The binder covered a largely helical surface of a YqcC-like domain-containing protein from Pseudomonadota. Tryptophan, proline, valine, methionine and alanine side chains formed a hydrophobic patch there, bordered by loops and charged residues.

Target sequence: MDNQHMFQLMRELEQEMRTLGLWSGMPPSAEAMSSVMPFMYDTLRFHEWLQWVFVPRTQALMDAGRPLPGNCHIHPLAEHELARLDLESGKLLEIILRIDNTMNMDHEDQTE

Starting design, an 87-residue minibinder: SDEDEAEFERIKKELESMPEDEQIEAIKKISEKLIKSGKVRVLRRLKKLLARKVAESESWLDHPLVVLAYAIIAQFFEEKGLDPFAD

A model of the two together, with the target as the first chain:
């Protein structure tokens, strides 16, 4: 399992989120993180979920030497949620699509 | 070193003795102290321990506070200009 491409995608995601002003130095509260809703939509904005849940979980899995999960489909949600922001999100969406494809391609390679 | 191992074990036991919601504030304080004292290796080891706990879950919803703790340490490295994934 080659995680180098995903490490680079995580850095690109962070860099673009910083460029757009979507990367915060203030972590969510423990209460906000205890949401049981999908993507914690009742306590977190989508970009906060990316920064404090998705990115660190992906990094932690790679840091622990574990295979990345397949069946990753965050791009459709990102299209919907980022369209509400008055920002030029096209580059961020492209990075997210590559993340989806990279995670899903690793799993499909094992079926052939 | 032996001193780093002893400090890591002390920190690990201290965190295990407190509720998860108190662990978040403790991790912030421990991280700052370790960086200021130049004990970056101990902090990296704590980050690796948290990564293993995250890897034991099978769901995005499993152990969200452990994920938050990991993220806090990783971002602390970035704020100090250190590579959070360096060995």
């Amino acid at each position: 399992m080659d995680n180098q491409h995903m490490f680079q995608l995580m850095r690109e995601l962070e860099q673009e989120m910083r460029t757009l002003g979507l990367w915060s130095g203030m972590p969510p509260s423990a209460e906000a993180m205890s949401s049981v809703m999908p993507f914690m939509y009742d306590t977190l904005r989508f970009h906060e979920w990316l920064q404090w849940v998705f990115v660190p979980r992906t990094q932690a899995l790679m840091d622990a030497g574990r295979p990345l999960p397949g069946n990753c489909h965050i791009h459709p949600l990102a299209e919907h949620e980022l369209a509400r922001l008055d920002l030029e999100s096209g580059k961020l969406l492209e990075i997210i699509l590559r993340i989806d494809n990279t995670m899903n391609m690793d799993h499909e390679d094992q079926t052939e | 070193s032996d001193e780093d191992e002893a400090e890591f074990e002390r920190i690990k036991k201290e965190l295990e003795s407190m509720p998860e919601d108190e662990q978040i504030e403790a991790i912030k304080k421990i991280s700052e102290k370790l960086i200021k004292s130049g004990k970056v290796r101990v902090l990296r080891r704590l980050k690796k321990l948290l990564a293993r706990k995250v890897a034991e879950s099978e769901s995005w919803l499993d152990h969200p506070l452990v994920v938050l703790a990991y993220a806090i340490i990783a971002q602390f490295f970035e704020e100090k200009g250190l590579d959070p994934f360096a060995d």

All structures, and the effect of every sequence change, were inferred by computation rather than measured.

The binder's fourth helix lay across the patch, from the target's Met33 to its Trp52 and Pro56, while the third helix met the target's Ala60, Asp63 and Arg66. Each mutant was built on the best design so far, called the reference, and compared with it.

As I read the prediction, K47R with A71Q was a large loss for binding. The binder's Lys47 had formed a salt bridge with the target's Asp63, and Ala71 had rested against the target's Trp52 and Pro56. The mutant could not be placed reliably. Arginine keeps the charge, so a polar glutamine crowded into a small hydrophobic space seemed the likelier problem, although neither substitution was tested alone.

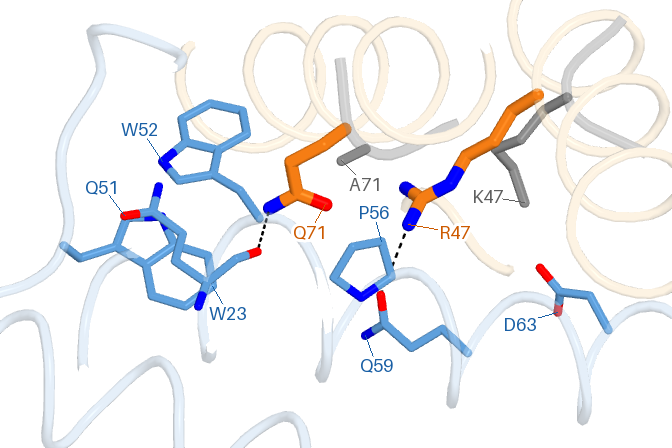
A71Q and K47R near the target's Trp52, Pro56 and Asp63, with old side chains gray, new ones orange and target residues blue. Only one of the repeated predictions is pictured each time, with dashes for its possible hydrogen bonds; the discussion ignores those that don't recur across predictions.

For R52F, V54P and I72F together, the computed result was much weaker binding. The binder's Val54 had leaned on the target's Ala60 and Ile72 on its Pro27, while Arg52 only grazed its Ala64. No dependable complex emerged. Proline lacks the backbone NH that a helix needs and may have disrupted the third helix, though either phenylalanine could have contributed.

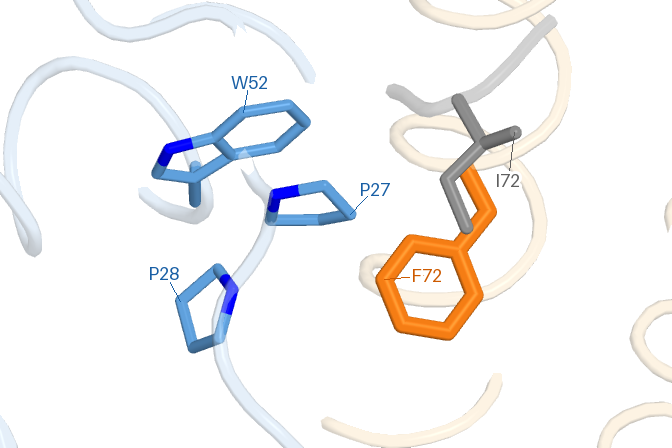
I72F beside the target's Pro27, Pro28 and Trp52.

When S59H and V67I were introduced, predicted binding stayed about the same. The longer Ile67 kept valine's contact with the target's Pro56 and also reached its Val53 and Arg57. In a binder loop, His59 gave up serine's faint touch on that arginine. Extra contact brought no net benefit, and neither substitution was kept.

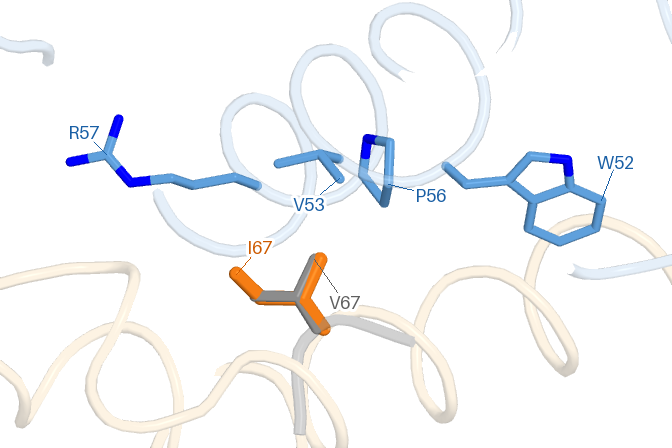
V67I among the target's Trp52, Val53, Pro56 and Arg57.

The mutant carrying S57W and Q75H registered a drop in predicted affinity. The binder's Gln75 had hydrogen-bonded to the target's Gln51 and Ser24 backbone while lying against its Trp52. Histidine touched the target's Gly25 and Trp52 but made neither bond, which plausibly explained the decline. Binder position 57 merely brushed the target's Arg57, whether serine or tryptophan.

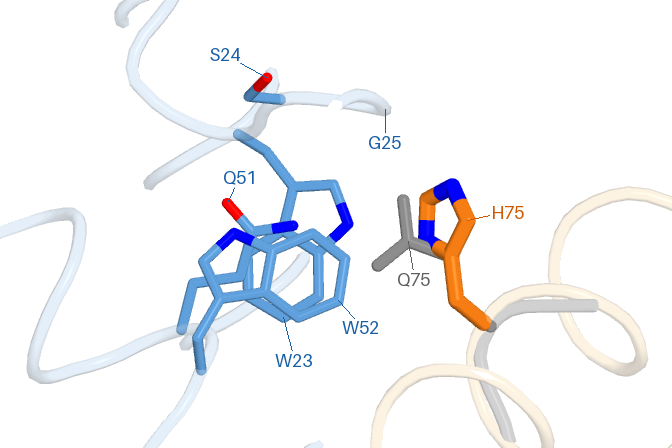
Q75H with the target's Trp23, Ser24, Gly25, Gln51 and Trp52.

The affinity expected from A51P, A55N and L68A trailed far behind that of the reference. The binder's Ala51 had fitted against the target's Ala60 and Asp63, Ala55 had made a backbone hydrogen bond to its Arg66, and Leu68 had covered its Met33. The mutant's position was left uncertain. A proline within a helix and a shortened hydrophobic side chain were both plausible causes.

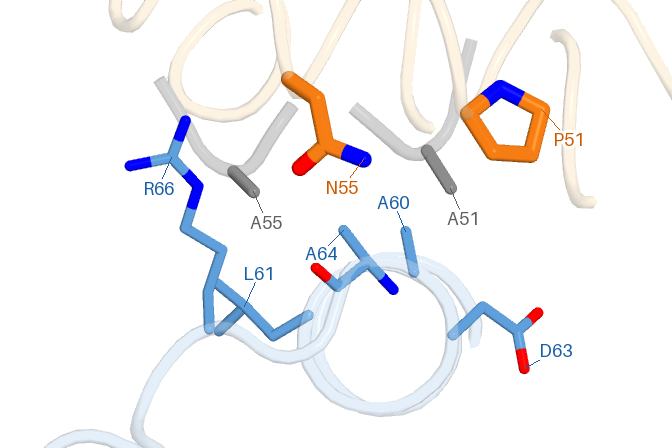
A51P and A55N facing the target's Ala60, Asp63, Ala64 and Arg66.

To my eye, A71Y with I72E amounted to a severe loss of predicted binding. No trustworthy arrangement of the chains was found. Tyrosine demanded much more room than alanine beside the target's Trp52 and Pro56, and glutamate put a charge where isoleucine had met its Pro27. As with glutamine earlier, binder position 71 may have lacked space for a larger residue.

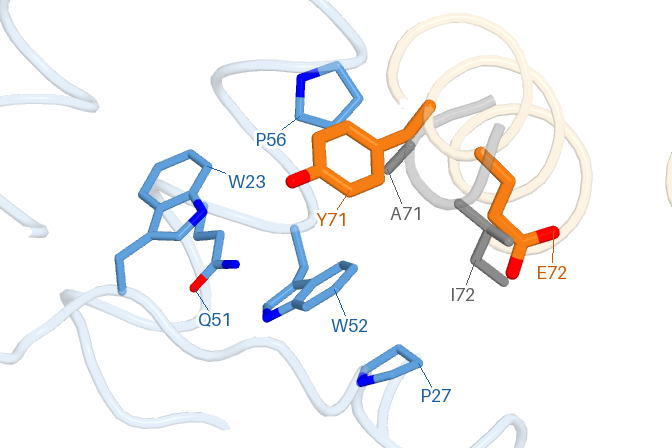
A71Y and I72E near the target's Pro27, Trp52 and Pro56.

Computation gave weaker binding for V54A with P64N. Shortened to alanine, binder residue 54 scarcely reached the target's Ala60. Asn64 kept proline's contact with the target's Met33, added its Met40, and hydrogen-bonded to its Arg57 and Met33 backbone. Elsewhere, the binder's Trp60 left the target's Val53, and Gln75 lost its bond to the target's Gln51. The new bonds apparently did not repay these losses.

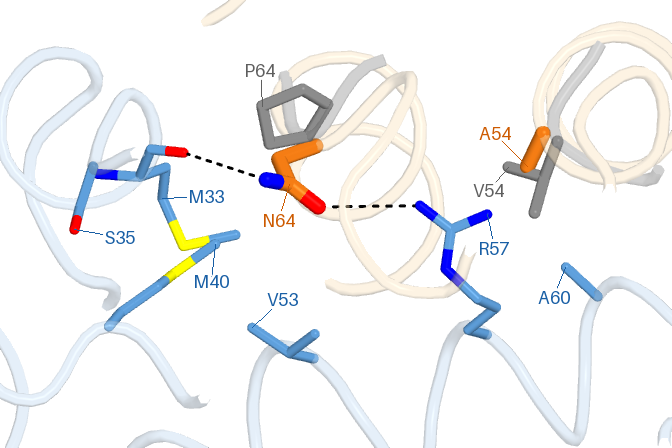
P64N and V54A with the target's Met33, Met40, Arg57 and Ala60.

With R52P and W60Y in the binder, binding was predicted to weaken. Tyr60 retained tryptophan's contacts with the target's Val53 and Arg57 and added its Met40, while Pro52, like arginine, only skimmed its Ala64. Neighbors rearranged: the binder's Ala55 shifted from the target's Arg66 toward its Leu61, and Val67 from the target's Pro56 to its Met33. The helical proline or the smaller ring could have caused this.

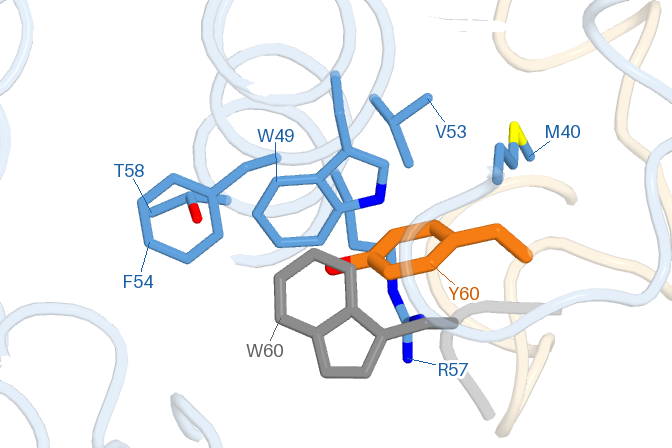
W60Y among the target's Met40, Trp49, Val53 and Arg57.

Y70F with F85D sent predicted affinity sharply down. The binder's Tyr70 had spanned the target's Pro56, Gln59 and Ala60 and hydrogen-bonded to its Asp63, and Phe85 had lain against its Phe7, Gln59 and Asp63. The mutant had no convincing placement. Removing the hydroxyl while replacing a nearby aromatic ring with an acid probably suited the surroundings of the target's Asp63 poorly.

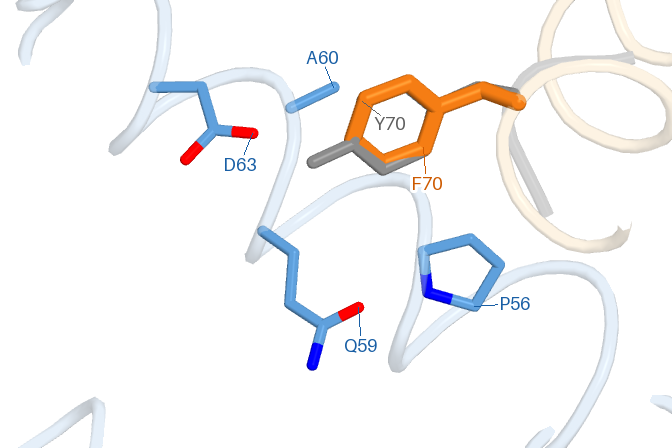
Y70F beside the target's Pro56, Gln59, Ala60 and Asp63.

The modelled affinity conferred by L65K, L68F and E78V fell short of the reference's. Lys65 lost leucine's contact with the target's Ala30. Phe68 spread beyond the target's Met33 to its Pro27, Pro28 and Trp52, perhaps displacing the binder's Ile72, which no longer met that Pro27. Val78 removed a like-charge approach to the target's Glu14 but made little contact, and any relief was evidently outweighed.

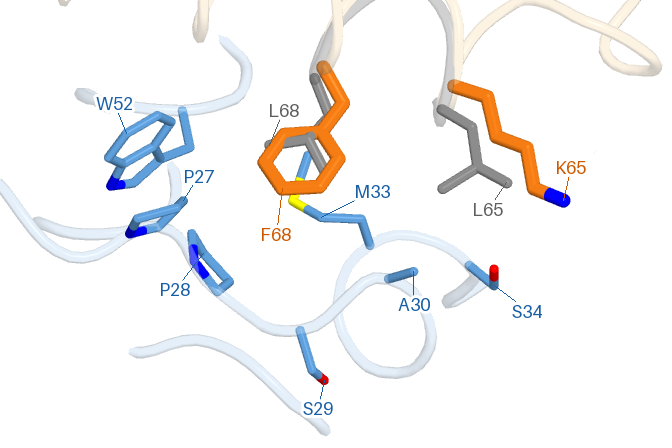
L68F and L65K near the target's Pro27, Ala30, Met33 and Trp52.

I took A55E, Y70N and E78L to be a major setback for predicted binding. The complex could not be modelled with confidence, so any pairing of the new Glu55 with the target's Arg66 remained unknown. Asparagine was probably too short and polar to replace tyrosine across the target's Pro56 and Ala60. Leu78 removed the acid near the target's Glu14, but its effect could not be separated.

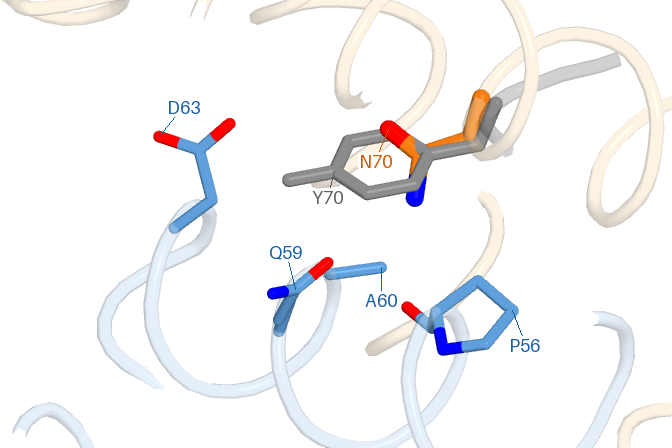
Y70N, laid onto the reference's pose, with the target's Pro56, Gln59, Ala60 and Asp63.

For E58W, Y70F and Q75L, the calculation returned weaker binding. The binder shifted, with Trp58 now against the target's Arg66. Phe70 kept only the target's Ala60, and Leu75 touched its Gly25 and Trp52 without glutamine's hydrogen bonds. The binder's Lys48 also lost its salt bridge to the target's Asp63, and Ala51 and Val54 left its Ala60. The missing polar groups may have helped hold the fourth helix in register.

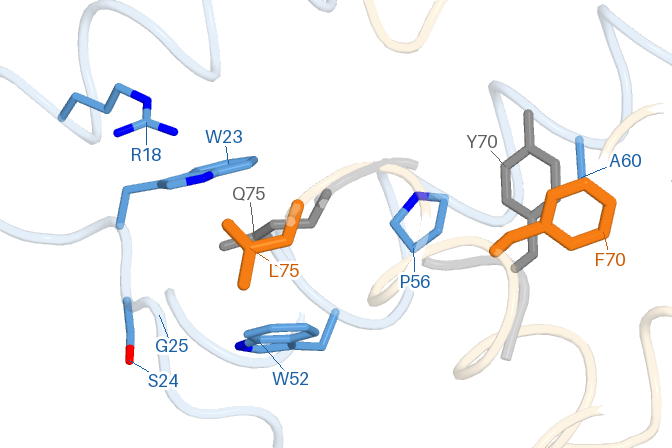
Q75L and Y70F near the target's Ser24, Gly25, Trp52, Pro56 and Ala60.

Once H63Q and A74K were introduced, binding was expected to improve. Ala74 had made no lasting contact, whereas lysine reached the target's Glu14 to form a salt bridge and lay along its Gln59. Binder residue 63 stayed clear of the target, so Lys74 was the likelier, though unproven, source. The binder's Gln75 traded the target's Gln51 and Trp52 for a bond to its Gly25 backbone, and Trp60 gained its Trp49. This mutant became the reference.

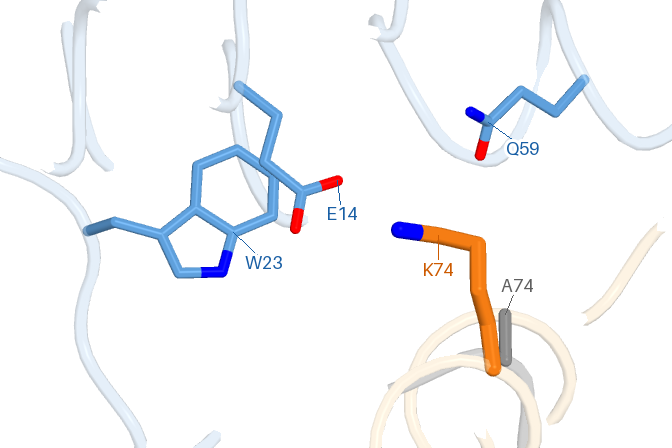
A74K with the target's Glu14, Trp23 and Gln59.

V40E, R41K and E79D together moved predicted affinity up. None of these binder positions touched the target consistently, before or after. The binder's Gln75 now hydrogen-bonded to the target's Trp23 instead of its Gly25, while Trp60 lost the target's Trp49 and Phe85 its Asp63. The contacts did not explain the gain. All three substitutions were carried into a new reference.

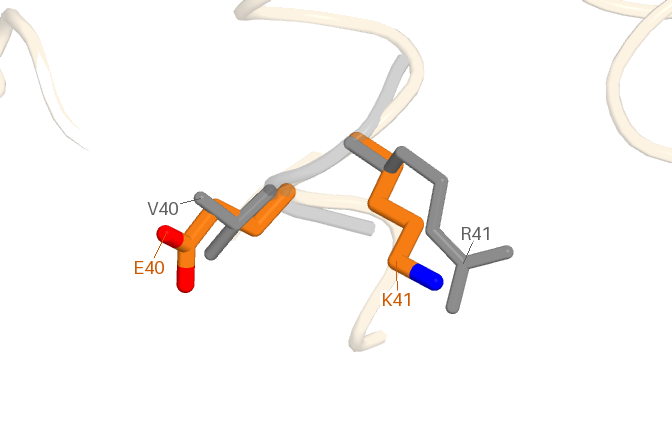
V40E and R41K, with no target residue near enough to be drawn.

The affinity predicted for R10K, P64D and V67L lay far below that of the reference. Binder residue 10 was away from the interface. Asp64 still touched the target's Met33, Leu67 met its Val53, Pro56 and Arg57 just as valine did in this reference, and the binder's Phe85 regained the target's Asp63. Such similar contacts offered little explanation.

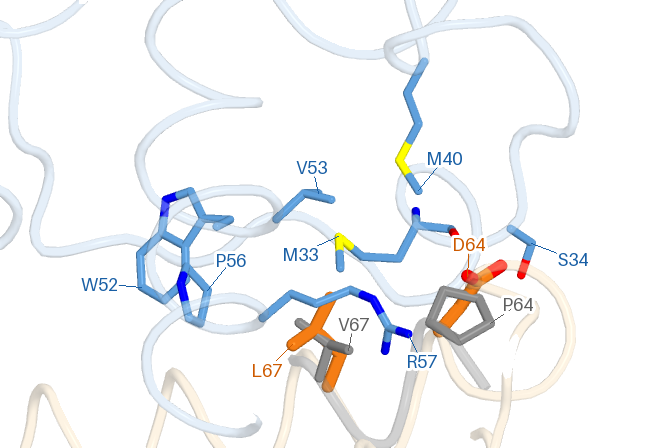
V67L and P64D among the target's Met33, Ser34, Met40, Val53, Pro56 and Arg57.

By my reading, P64D and V67L without R10K were a large predicted loss as well, so R10K was not needed for the decline. Here the binder's Asp64 even formed a salt bridge with the target's Arg57, and Leu67 kept the same partners. Losing proline's rigidity or nonpolar surface would fit both this result and the earlier P64N mutant, but leucine's different shape could not be excluded.

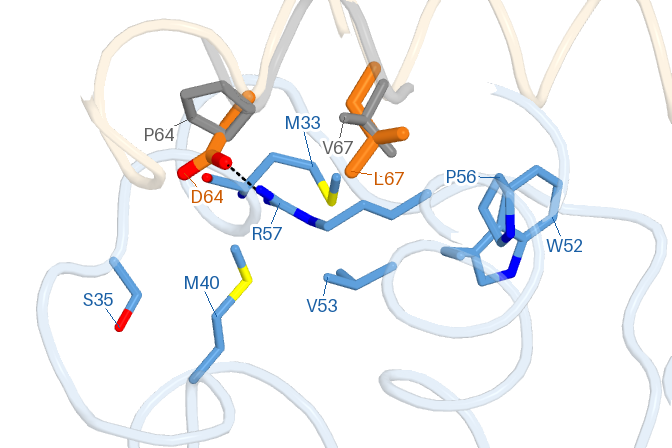
V67L and P64D with the target's Met33, Ser35, Met40, Val53, Pro56 and Arg57.

The best design overall carried V40E, R41K, H63Q, A74K and E79D. It was predicted to bind far better than the start, with a confidently modelled interface.

Final sequence: SDEDEAEFERIKKELESMPEDEQIEAIKKISEKLIKSGKEKVLRRLKKLLARKVAESESWLDQPLVVLAYAIIKQFFEDKGLDPFAD

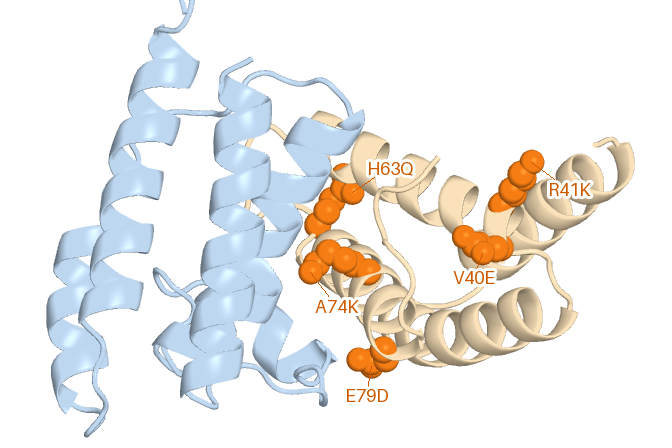
The whole final complex, with the target pale blue, the binder pale orange and side chains differing from the start as orange spheres.

For this target, the predictions favored closely fitted nonpolar side chains at the center, although substitutions came in groups and individual preferences remained inferences. The binder's Pro64 and Leu68 covered the target's Met33, Leu65 its Ala30 and Ile72 its Pro27. Small Ala71 fitted against the target's Trp52 and Pro56, while Trp60 and Val67 met its Val53 and Arg57, with isoleucine apparently tolerated at 67. The binder's Ala51 and Val54 sat against the target's Ala60, Ala55 against its Arg66, and aromatic Phe85 against its Phe7.

Around that center, the predictions favored complementary polar groups: binder Lys47, Lys48 and the Tyr70 hydroxyl for the target's Asp63, Lys74 for its Glu14, and the Gln75 amide for its Trp23 and Ser24. The binder's Glu78, though still near the target's Glu14, paired with its Arg18. They disfavored mutants that put prolines into the third helix, enlarged Ala71, replaced Pro64, introduced charge at hydrophobic contacts, or removed the hydrogen-bonding groups of Tyr70 and Gln75.